# An antibody Fv against a Sphingomonadales globin

Our starting design is an antibody Fv that sits across the helices and a connecting loop of a globin from Sphingomonadales. Every structure and binding change here is computed, not measured in a laboratory.

Target: MKTTENALAAILEESLYAVSANDEDITPRFFERFFALHPGQRANFFHPNITCGAMVNEILQSLLGLATQESWVPTSIQSLVIAHRSYGDIPLALYDEALDLLVETLALAAGERWTTQYDAAWRTQCAELKIMIARAH

Starting design: VH: EVQLVESGGGLVQPGGSLRLSCAASGFNLLIKELHWVRQAPGKGLEWVASIFGVLQKTSYADSVKGRFTISADTSKNTAYLQMNSLRAEDTAVYYCARVKKKSLDYWGQGTLVTVSS VL: DIQMTQSPSSLSASVGDRVTITCRASQSISDDLAWYQQKPGKAPKLLIYSASTLESGVPSRFSGSRSGTDFTLTISSLQPEDFATYYCQQFYTRTATFGQGTKVEIK

Folding the sequences together gives this model.
Amino acid sequence: MKTTENALAAILEESLYAVSANDEDITPRFFERFFALHPGQRANFFHPNITCGAMVNEILQSLLGLATQESWVPTSIQSLVIAHRSYGDIPLALYDEALDLLVETLALAAGERWTTQYDAAWRTQCAELKIMIARAH
Amino acid sequence: EVQLVESGGGLVQPGGSLRLSCAASGFNLLIKELHWVRQAPGKGLEWVASIFGVLQKTSYADSVKGRFTISADTSKNTAYLQMNSLRAEDTAVYYCARVKKKSLDYWGQGTLVTVSS
Amino acid sequence: DIQMTQSPSSLSASVGDRVTITCRASQSISDDLAWYQQKPGKAPKLLIYSASTLESGVPSRFSGSRSGTDFTLTISSLQPEDFATYYCQQFYTRTATFGQGTKVEIK
């Protein structure tokens, strides 16, 4: 169903143009909120300026890759989950919370430009990624 | 604070290659559209290329299409302009600039590329 | 590609004069036009976006307007620091082309 999947991907793309129109840098906004909720996780980010940006970018690329059915995403997620085991067991709920927090951060950054259609599209894509992470966990 | 710093300019012979870098700080380059704009000595501004890195969408001016490639490295918050098959008319100061509200609100200082025998 | 025809190519004016620079698009571009100021040896600086909206920190003597495909930058009372070259740029398409520039000289 390429037409339906292309429509979802198109909505995600449009929302990212809406986010990009504003001055706000989503990476520090996301991690301020993430570390406020999970202070113990700061220890897992040895070079926060580099690793925080990389994490945000990786999550975004995975969600967009799922929307366009890129073949690399399942393998990448499996590798990510395996690699995170070396930092201690990361609970599944933390992955879920990070994804939900990212969508909230995008919505706040886009402000009045954020629509219910954008929100629904991102939540749909996050649900798919949450399932994929759970299977790899 | 937002910053854009270009590097990699220099003297190169016609037919040669050069890679320019645009290092960004104070914002996530991947989720901003970034443009390369050049200015030949004593001439006006010429748009060269753009990238919206998160979507991997690129555009090129006809004068550079097929010879130049714009890219972004998410791990380094840096964009690149790979310039191949350089010609004398590519001699210019090359600026990188970010997009906000369909305008280029921050520009780097520029890096000079000279293509000469 | 959309061509942006800017006029005049140069002008001379005295401090206090009203200066008008025009830019014509080869097709409709909505309000997707920006104006830049460039001083010798410096990178361009954004003055106006969306045809008429002043960028933060830009003096109120600068203004922009649109009539169809004709866009105008006005400096209401020219100051000595306004000696520069001015460029328009369309942002309607992804190939965001510039006008040829207008050099403003102060006598």

Numbering is sequential along each chain. Heavy-chain CDR-H2 covers target L16 and Y17, CDR-H1 reaches from target S20 across to N57, and CDR-H3 forms salt bridges with target D23. Light-chain R94 hydrogen-bonds to target Y17.

## The helical face

Problem: What does heavy-chain E33I with light-chain F91G do to predicted affinity?

Solution: It raises it, and this variant becomes the current lead. Heavy-chain E33 has no steady target contact, whereas isoleucine rests against target Y17. Light-chain position 91 makes no lasting contact either way. Covering an aromatic ring with a nonpolar side chain plausibly helps, but neither mutation is tested alone.

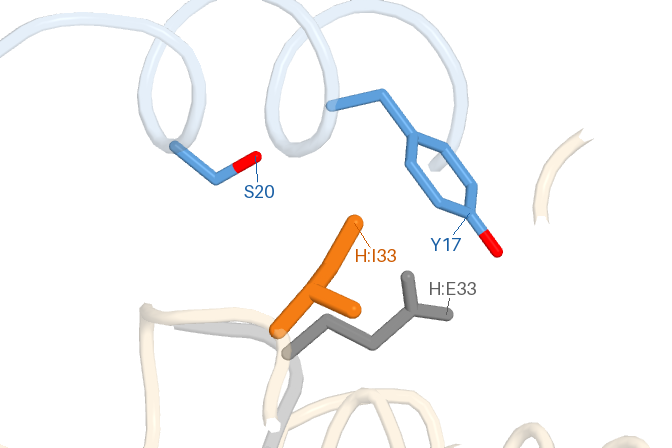
Heavy-chain E33I beside target Y17 and S20, with the old side chain gray, the new one orange and the target blue. Each close-up shows one of several predicted models, with close polar atoms joined by dashes; a bond that most other predictions lack is treated as absent in the text.

Problem: Does heavy-chain I31F give better predicted affinity than the current lead has?

Solution: No, about equal, so I31 stays. Isoleucine touches target I26, and phenylalanine also reaches V56 and L60. Heavy-chain N28 loses its hydrogen bond to target N57, which may offset the extra packing.

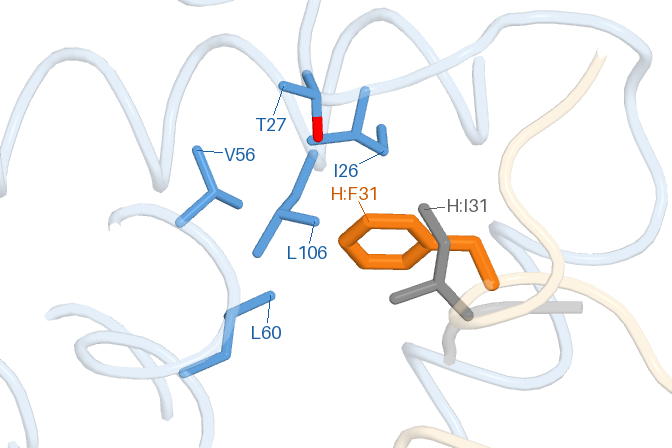
Heavy-chain I31F among target I26, V56 and L60.

Problem: True or false: with heavy-chain V54H, modelled binding falls below the current lead's.

Solution: True, far below. Valine lies against target L16, while the histidine variant cannot be placed reliably. A larger, polar ring probably suits this greasy surface poorly.

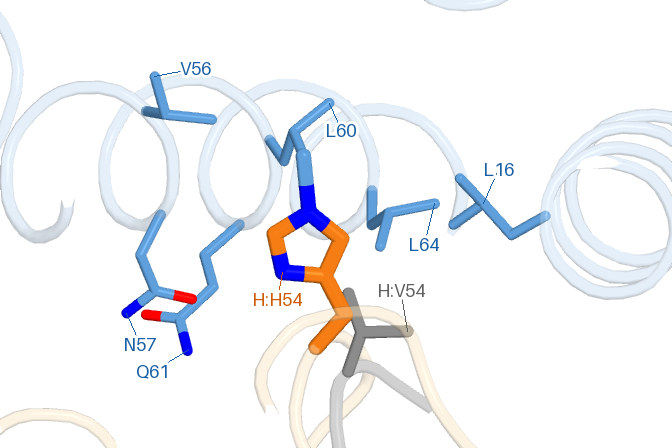
Heavy-chain V54H near target L16, L60 and Q61.

Problem: For heavy-chain F52D, which way, if any, does predicted binding move?

Solution: Sharply downward. Phenylalanine covers target L16, Y17 and S20; with aspartate, no dependable arrangement emerges. Presumably a short, charged group cannot replace that broad nonpolar face.

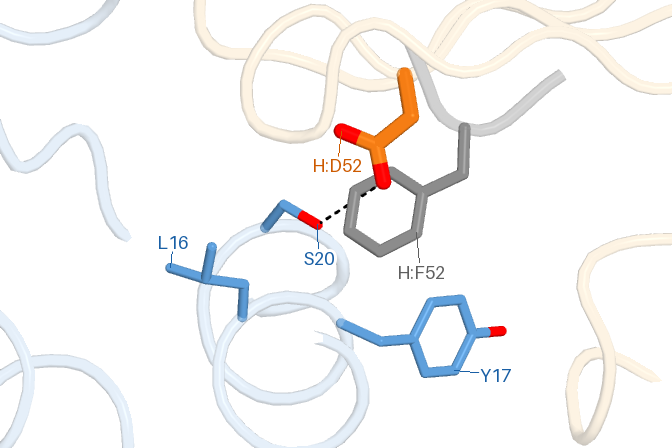
Heavy-chain F52D facing target L16, Y17 and S20.

## The connecting loop and its neighboring helices

Problem: Can you tell me whether heavy-chain D105G improves or worsens computed binding?

Solution: Neither, so D105 stays. Glycine removes a negative charge near target D23 and makes no steady contact itself. Heavy-chain R98 gains a salt bridge to that aspartate as heavy-chain K100 loses its own, so the effects may cancel.

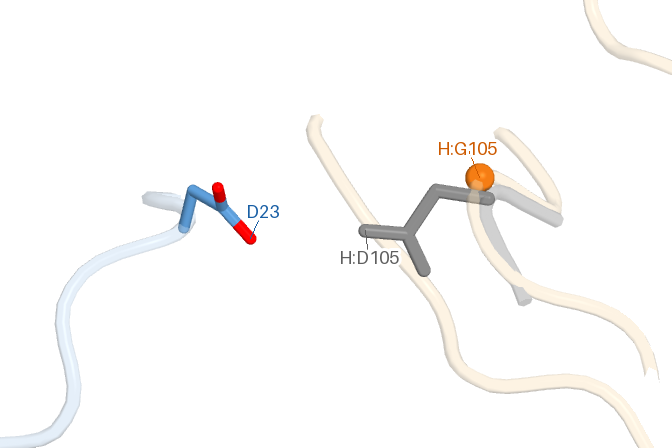
Heavy-chain D105G near target D23.

Problem: What does heavy-chain L30T/F52Y do to expected affinity?

Solution: It reduces it. Threonine keeps leucine's contact with target N57 and adds a hydrogen bond. Tyrosine keeps phenylalanine's packing and bonds to the target L16 backbone. However, heavy-chain N28 loses its hydrogen bond to target N57, and heavy-chain K32 loses those to the backbone of target S20 and N22. The new bonds seem a poor trade for the old.

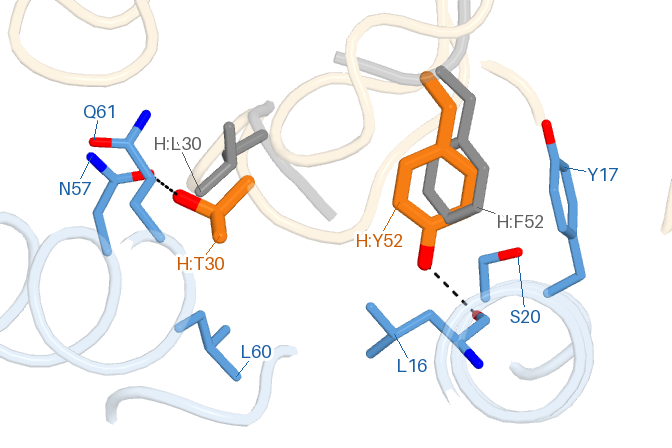
Heavy-chain L30T/F52Y with target L16, Y17, S20 and N57.

Problem: Does heavy-chain F52I beat the current lead in predicted affinity?

Solution: No, it is far poorer. The ring spanning target L16, Y17 and S20 is gone, and the complex has no trustworthy geometry. Isoleucine is also hydrophobic, which suggests that the ring's size and flatness matter.

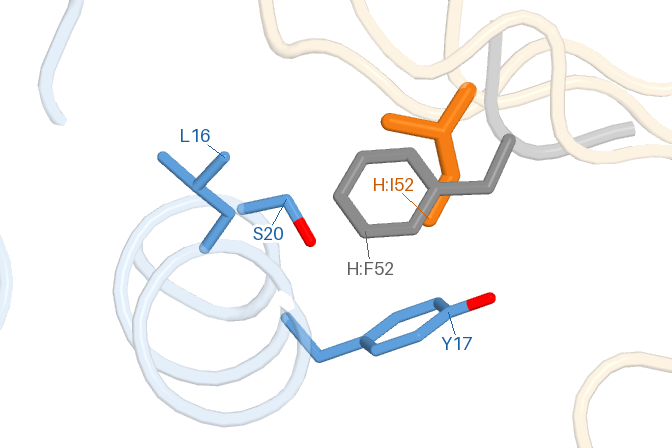
Heavy-chain F52I beside target L16, Y17 and S20.

Problem: True or false: heavy-chain I31G with light-chain T93S weakens modelled binding.

Solution: True, and greatly. Isoleucine leans on target I26, whereas glycine only grazes target S20, and heavy-chain N28 shifts from target N57 to D25. Light-chain position 93 has no steady contact before or after. Lost packing and a looser loop are likely causes, though the light-chain mutation may contribute.

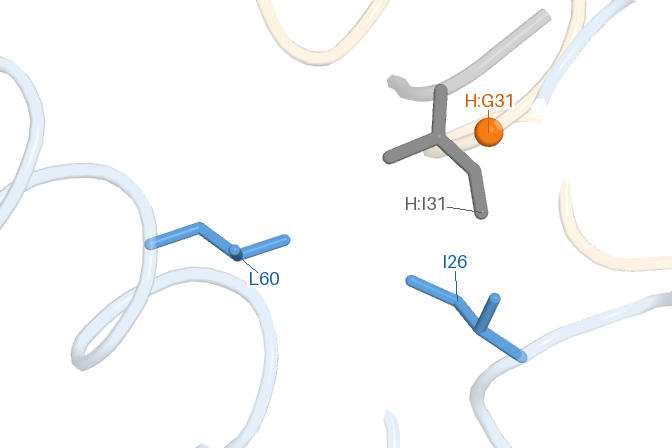
Heavy-chain I31G near target I26 and L60.

Problem: For heavy-chain K100R, what is the direction of any change in predicted binding?

Solution: There is essentially none, and lysine stays. Both side chains lie against target D23 and form a salt bridge with it, so they appear to do the same job.

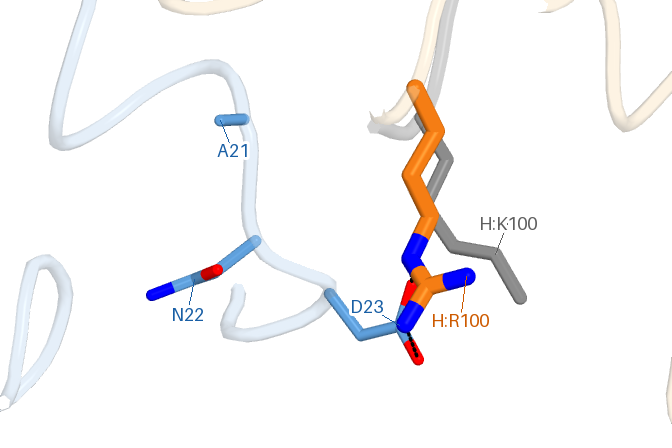
Heavy-chain K100R alongside target A21, N22 and D23.

## Around target T27 and the hydrophobic patch

Problem: Does heavy-chain N28Y/L55F improve or worsen computed binding?

Solution: It worsens it severely. In the current lead, asparagine hydrogen-bonds to target N57, and leucine nestles among target E13, Y17 and L64. The variant's placement is too uncertain to read contacts from; either ring might crowd its site.

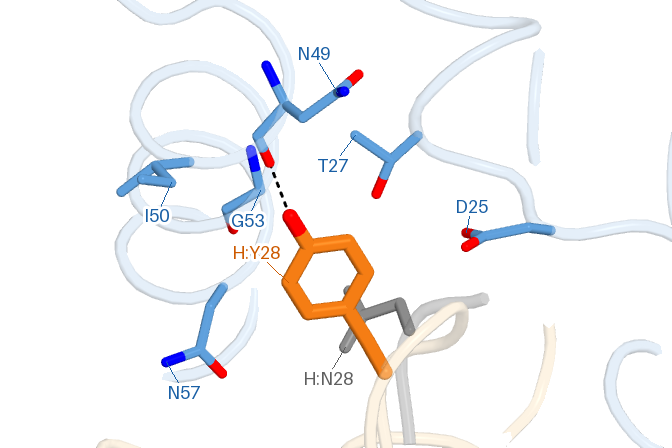
Heavy-chain N28Y near target D25, T27 and N57.

Problem: Forgive a basic question, but what does heavy-chain N28E do to predicted affinity?

Solution: It raises it, giving a new current lead. Where asparagine bonds to target N57, glutamate hydrogen-bonds to target T27 and the backbone of I26 and T27, while its own backbone bonds to target D25. Backbone NH groups at the start of a helix welcome a carboxylate, which probably outweighs repulsion from target D25.

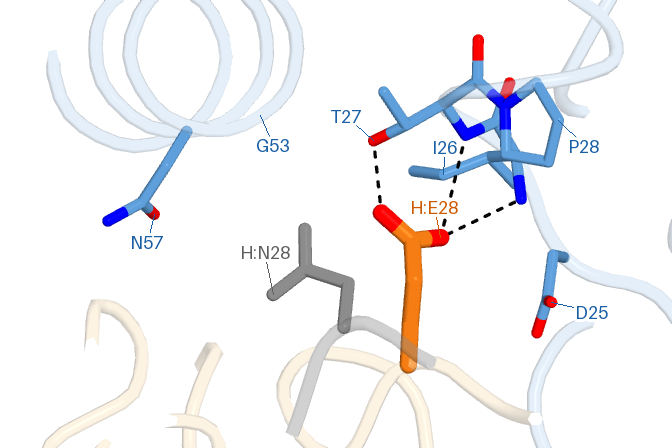
Heavy-chain N28E with target D25, I26, T27 and N57.

Problem: Does heavy-chain F52Y/L55F offer better expected affinity than the current lead?

Solution: No, much poorer. The original residues together cover target E13, L16, Y17, S20 and L64, while the variant finds no convincing fit. Each mutation has already appeared in an unfavorable pair, hinting that this patch resists added bulk, but neither is isolated.

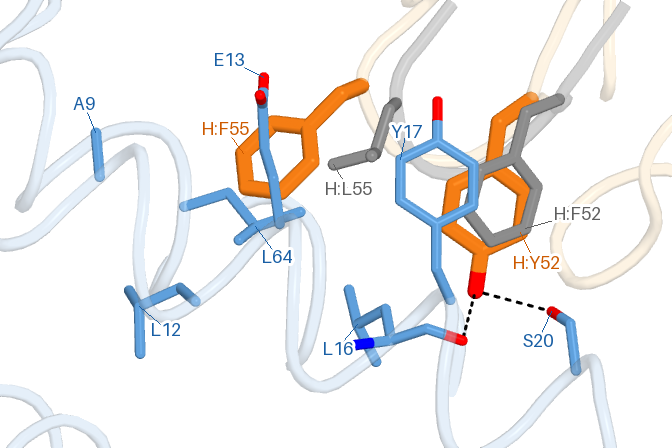
Heavy-chain F52Y/L55F by target E13, L16, Y17 and L64.

Problem: True or false: with heavy-chain I31F/K101L, the Fv is predicted to bind less well than the current lead.

Solution: False; predicted binding improves, and both mutations carry forward. Heavy-chain position 31 exchanges contact with target V19 for I26 and L60. At heavy-chain 101, lysine makes a backbone hydrogen bond to target A21 but sits near the positive target R113; leucine instead packs against that alanine and removes the like-charge pairing. I31F alone is neutral in an earlier background, so the gain could come from K101L, the combination, or the ring's changed surroundings.

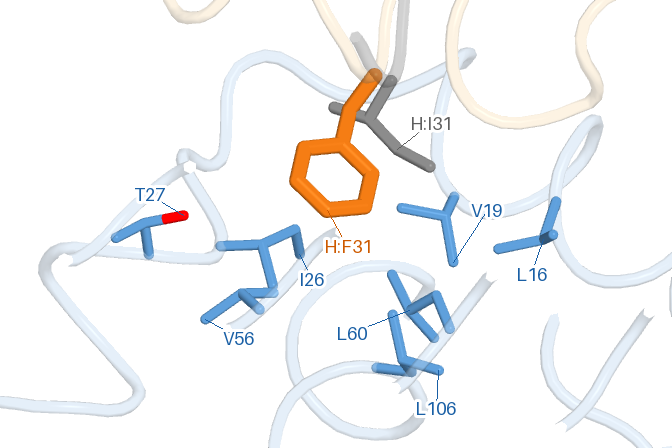
Heavy-chain I31F among target V19, I26 and L60.

Problem: For heavy-chain E28Y, which way, if any, does modelled binding go?

Solution: Steeply downward. Tyrosine keeps the backbone bond to target D25 and lies across D25, T27 and P28, but forfeits glutamate's hydrogen bonds to target I26 and T27. Packing apparently cannot replace them.

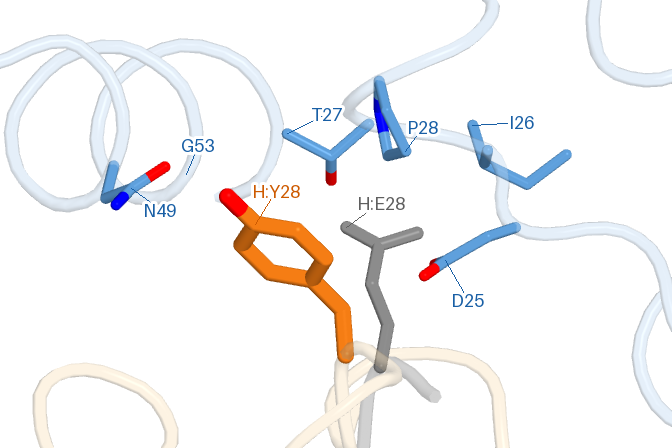
Heavy-chain E28Y beside target D25, I26, T27 and P28.

Problem: Can you tell me whether heavy-chain E28R/V54Y helps or hurts predicted binding?

Solution: It hurts it badly. Arginine gains a salt bridge with target D25 and a bond to the target N49 backbone, but loses glutamate's bonds to target I26 and T27. Tyrosine extends valine's contact with target L16 to V19, I26 and L60, while heavy-chain F31 loses touch with that L60. The lost hydrogen bonds, competition between the rings, or both may be responsible.

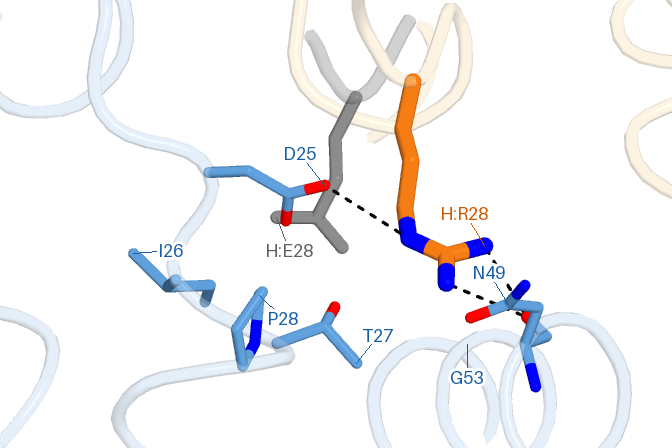
Heavy-chain E28R near target D25, T27 and N49.

## CDR-H3 at target D23

Problem: What does heavy-chain K100L do to computed affinity?

Solution: It leaves it about the same, so lysine stays. Leucine gives up the salt bridge to target D23 but lies along target A21, N22 and D23. Either that packing compensates or the bridge contributes little.

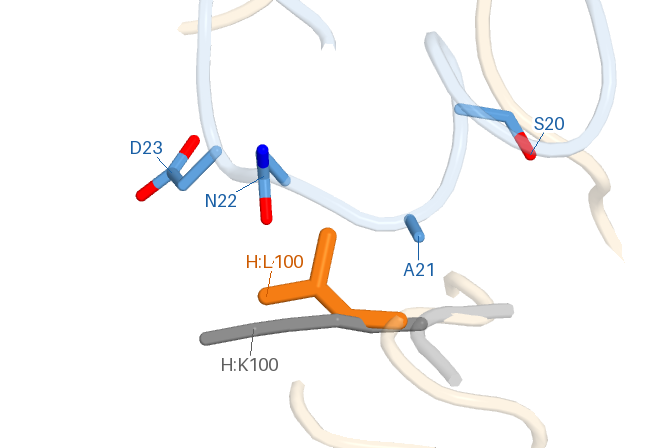
Heavy-chain K100L alongside target A21, N22 and D23.

## The whole interface

The best design carries heavy-chain N28E/I31F/E33I/K101L and light-chain F91G. It is predicted to bind far better than the start, with a confidently modelled interface.

Final design: VH: EVQLVESGGGLVQPGGSLRLSCAASGFELLFKILHWVRQAPGKGLEWVASIFGVLQKTSYADSVKGRFTISADTSKNTAYLQMNSLRAEDTAVYYCARVKLKSLDYWGQGTLVTVSS VL: DIQMTQSPSSLSASVGDRVTITCRASQSISDDLAWYQQKPGKAPKLLIYSASTLESGVPSRFSGSRSGTDFTLTISSLQPEDFATYYCQQGYTRTATFGQGTKVEIK

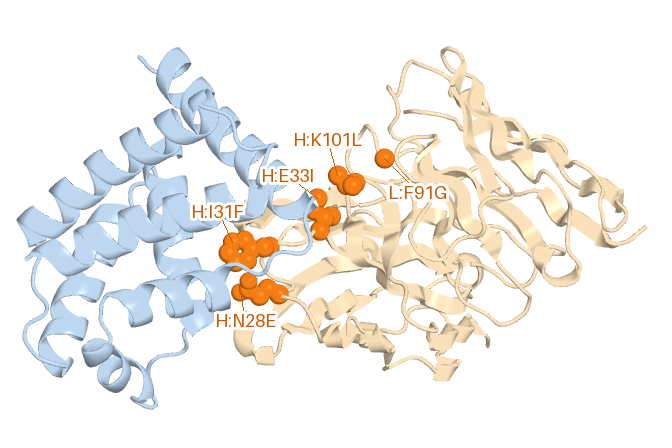
The final complex, with the target pale blue, the binder pale orange and side chains that differ from the start as orange spheres.

What, then, does this globin want? The predictions favor a nonpolar center: heavy-chain F52 over target L16, Y17 and S20, flanked by the aliphatic heavy-chain V54 and L55. They also favor glutamate at heavy-chain 28, hydrogen-bonding to target I26 and T27. Hydrophobic heavy-chain residues at 31, 33 and 101 appear to suit target I26, Y17 and A21 respectively, although their gains come from paired mutations. Near target D23, heavy-chain positions 100 and 105 tolerate the changes tried.

The predictions argue against losing the ring at heavy-chain 52, placing histidine at 54 or placing tyrosine at 28. Paired mutations also cast doubt on heavy-chain glycine at 31, arginine at 28, tyrosine at 52 or 54, and phenylalanine at 55. Above all, they favor adding contacts in ways that preserve the central packing and the hydrogen bonds to the target's backbone.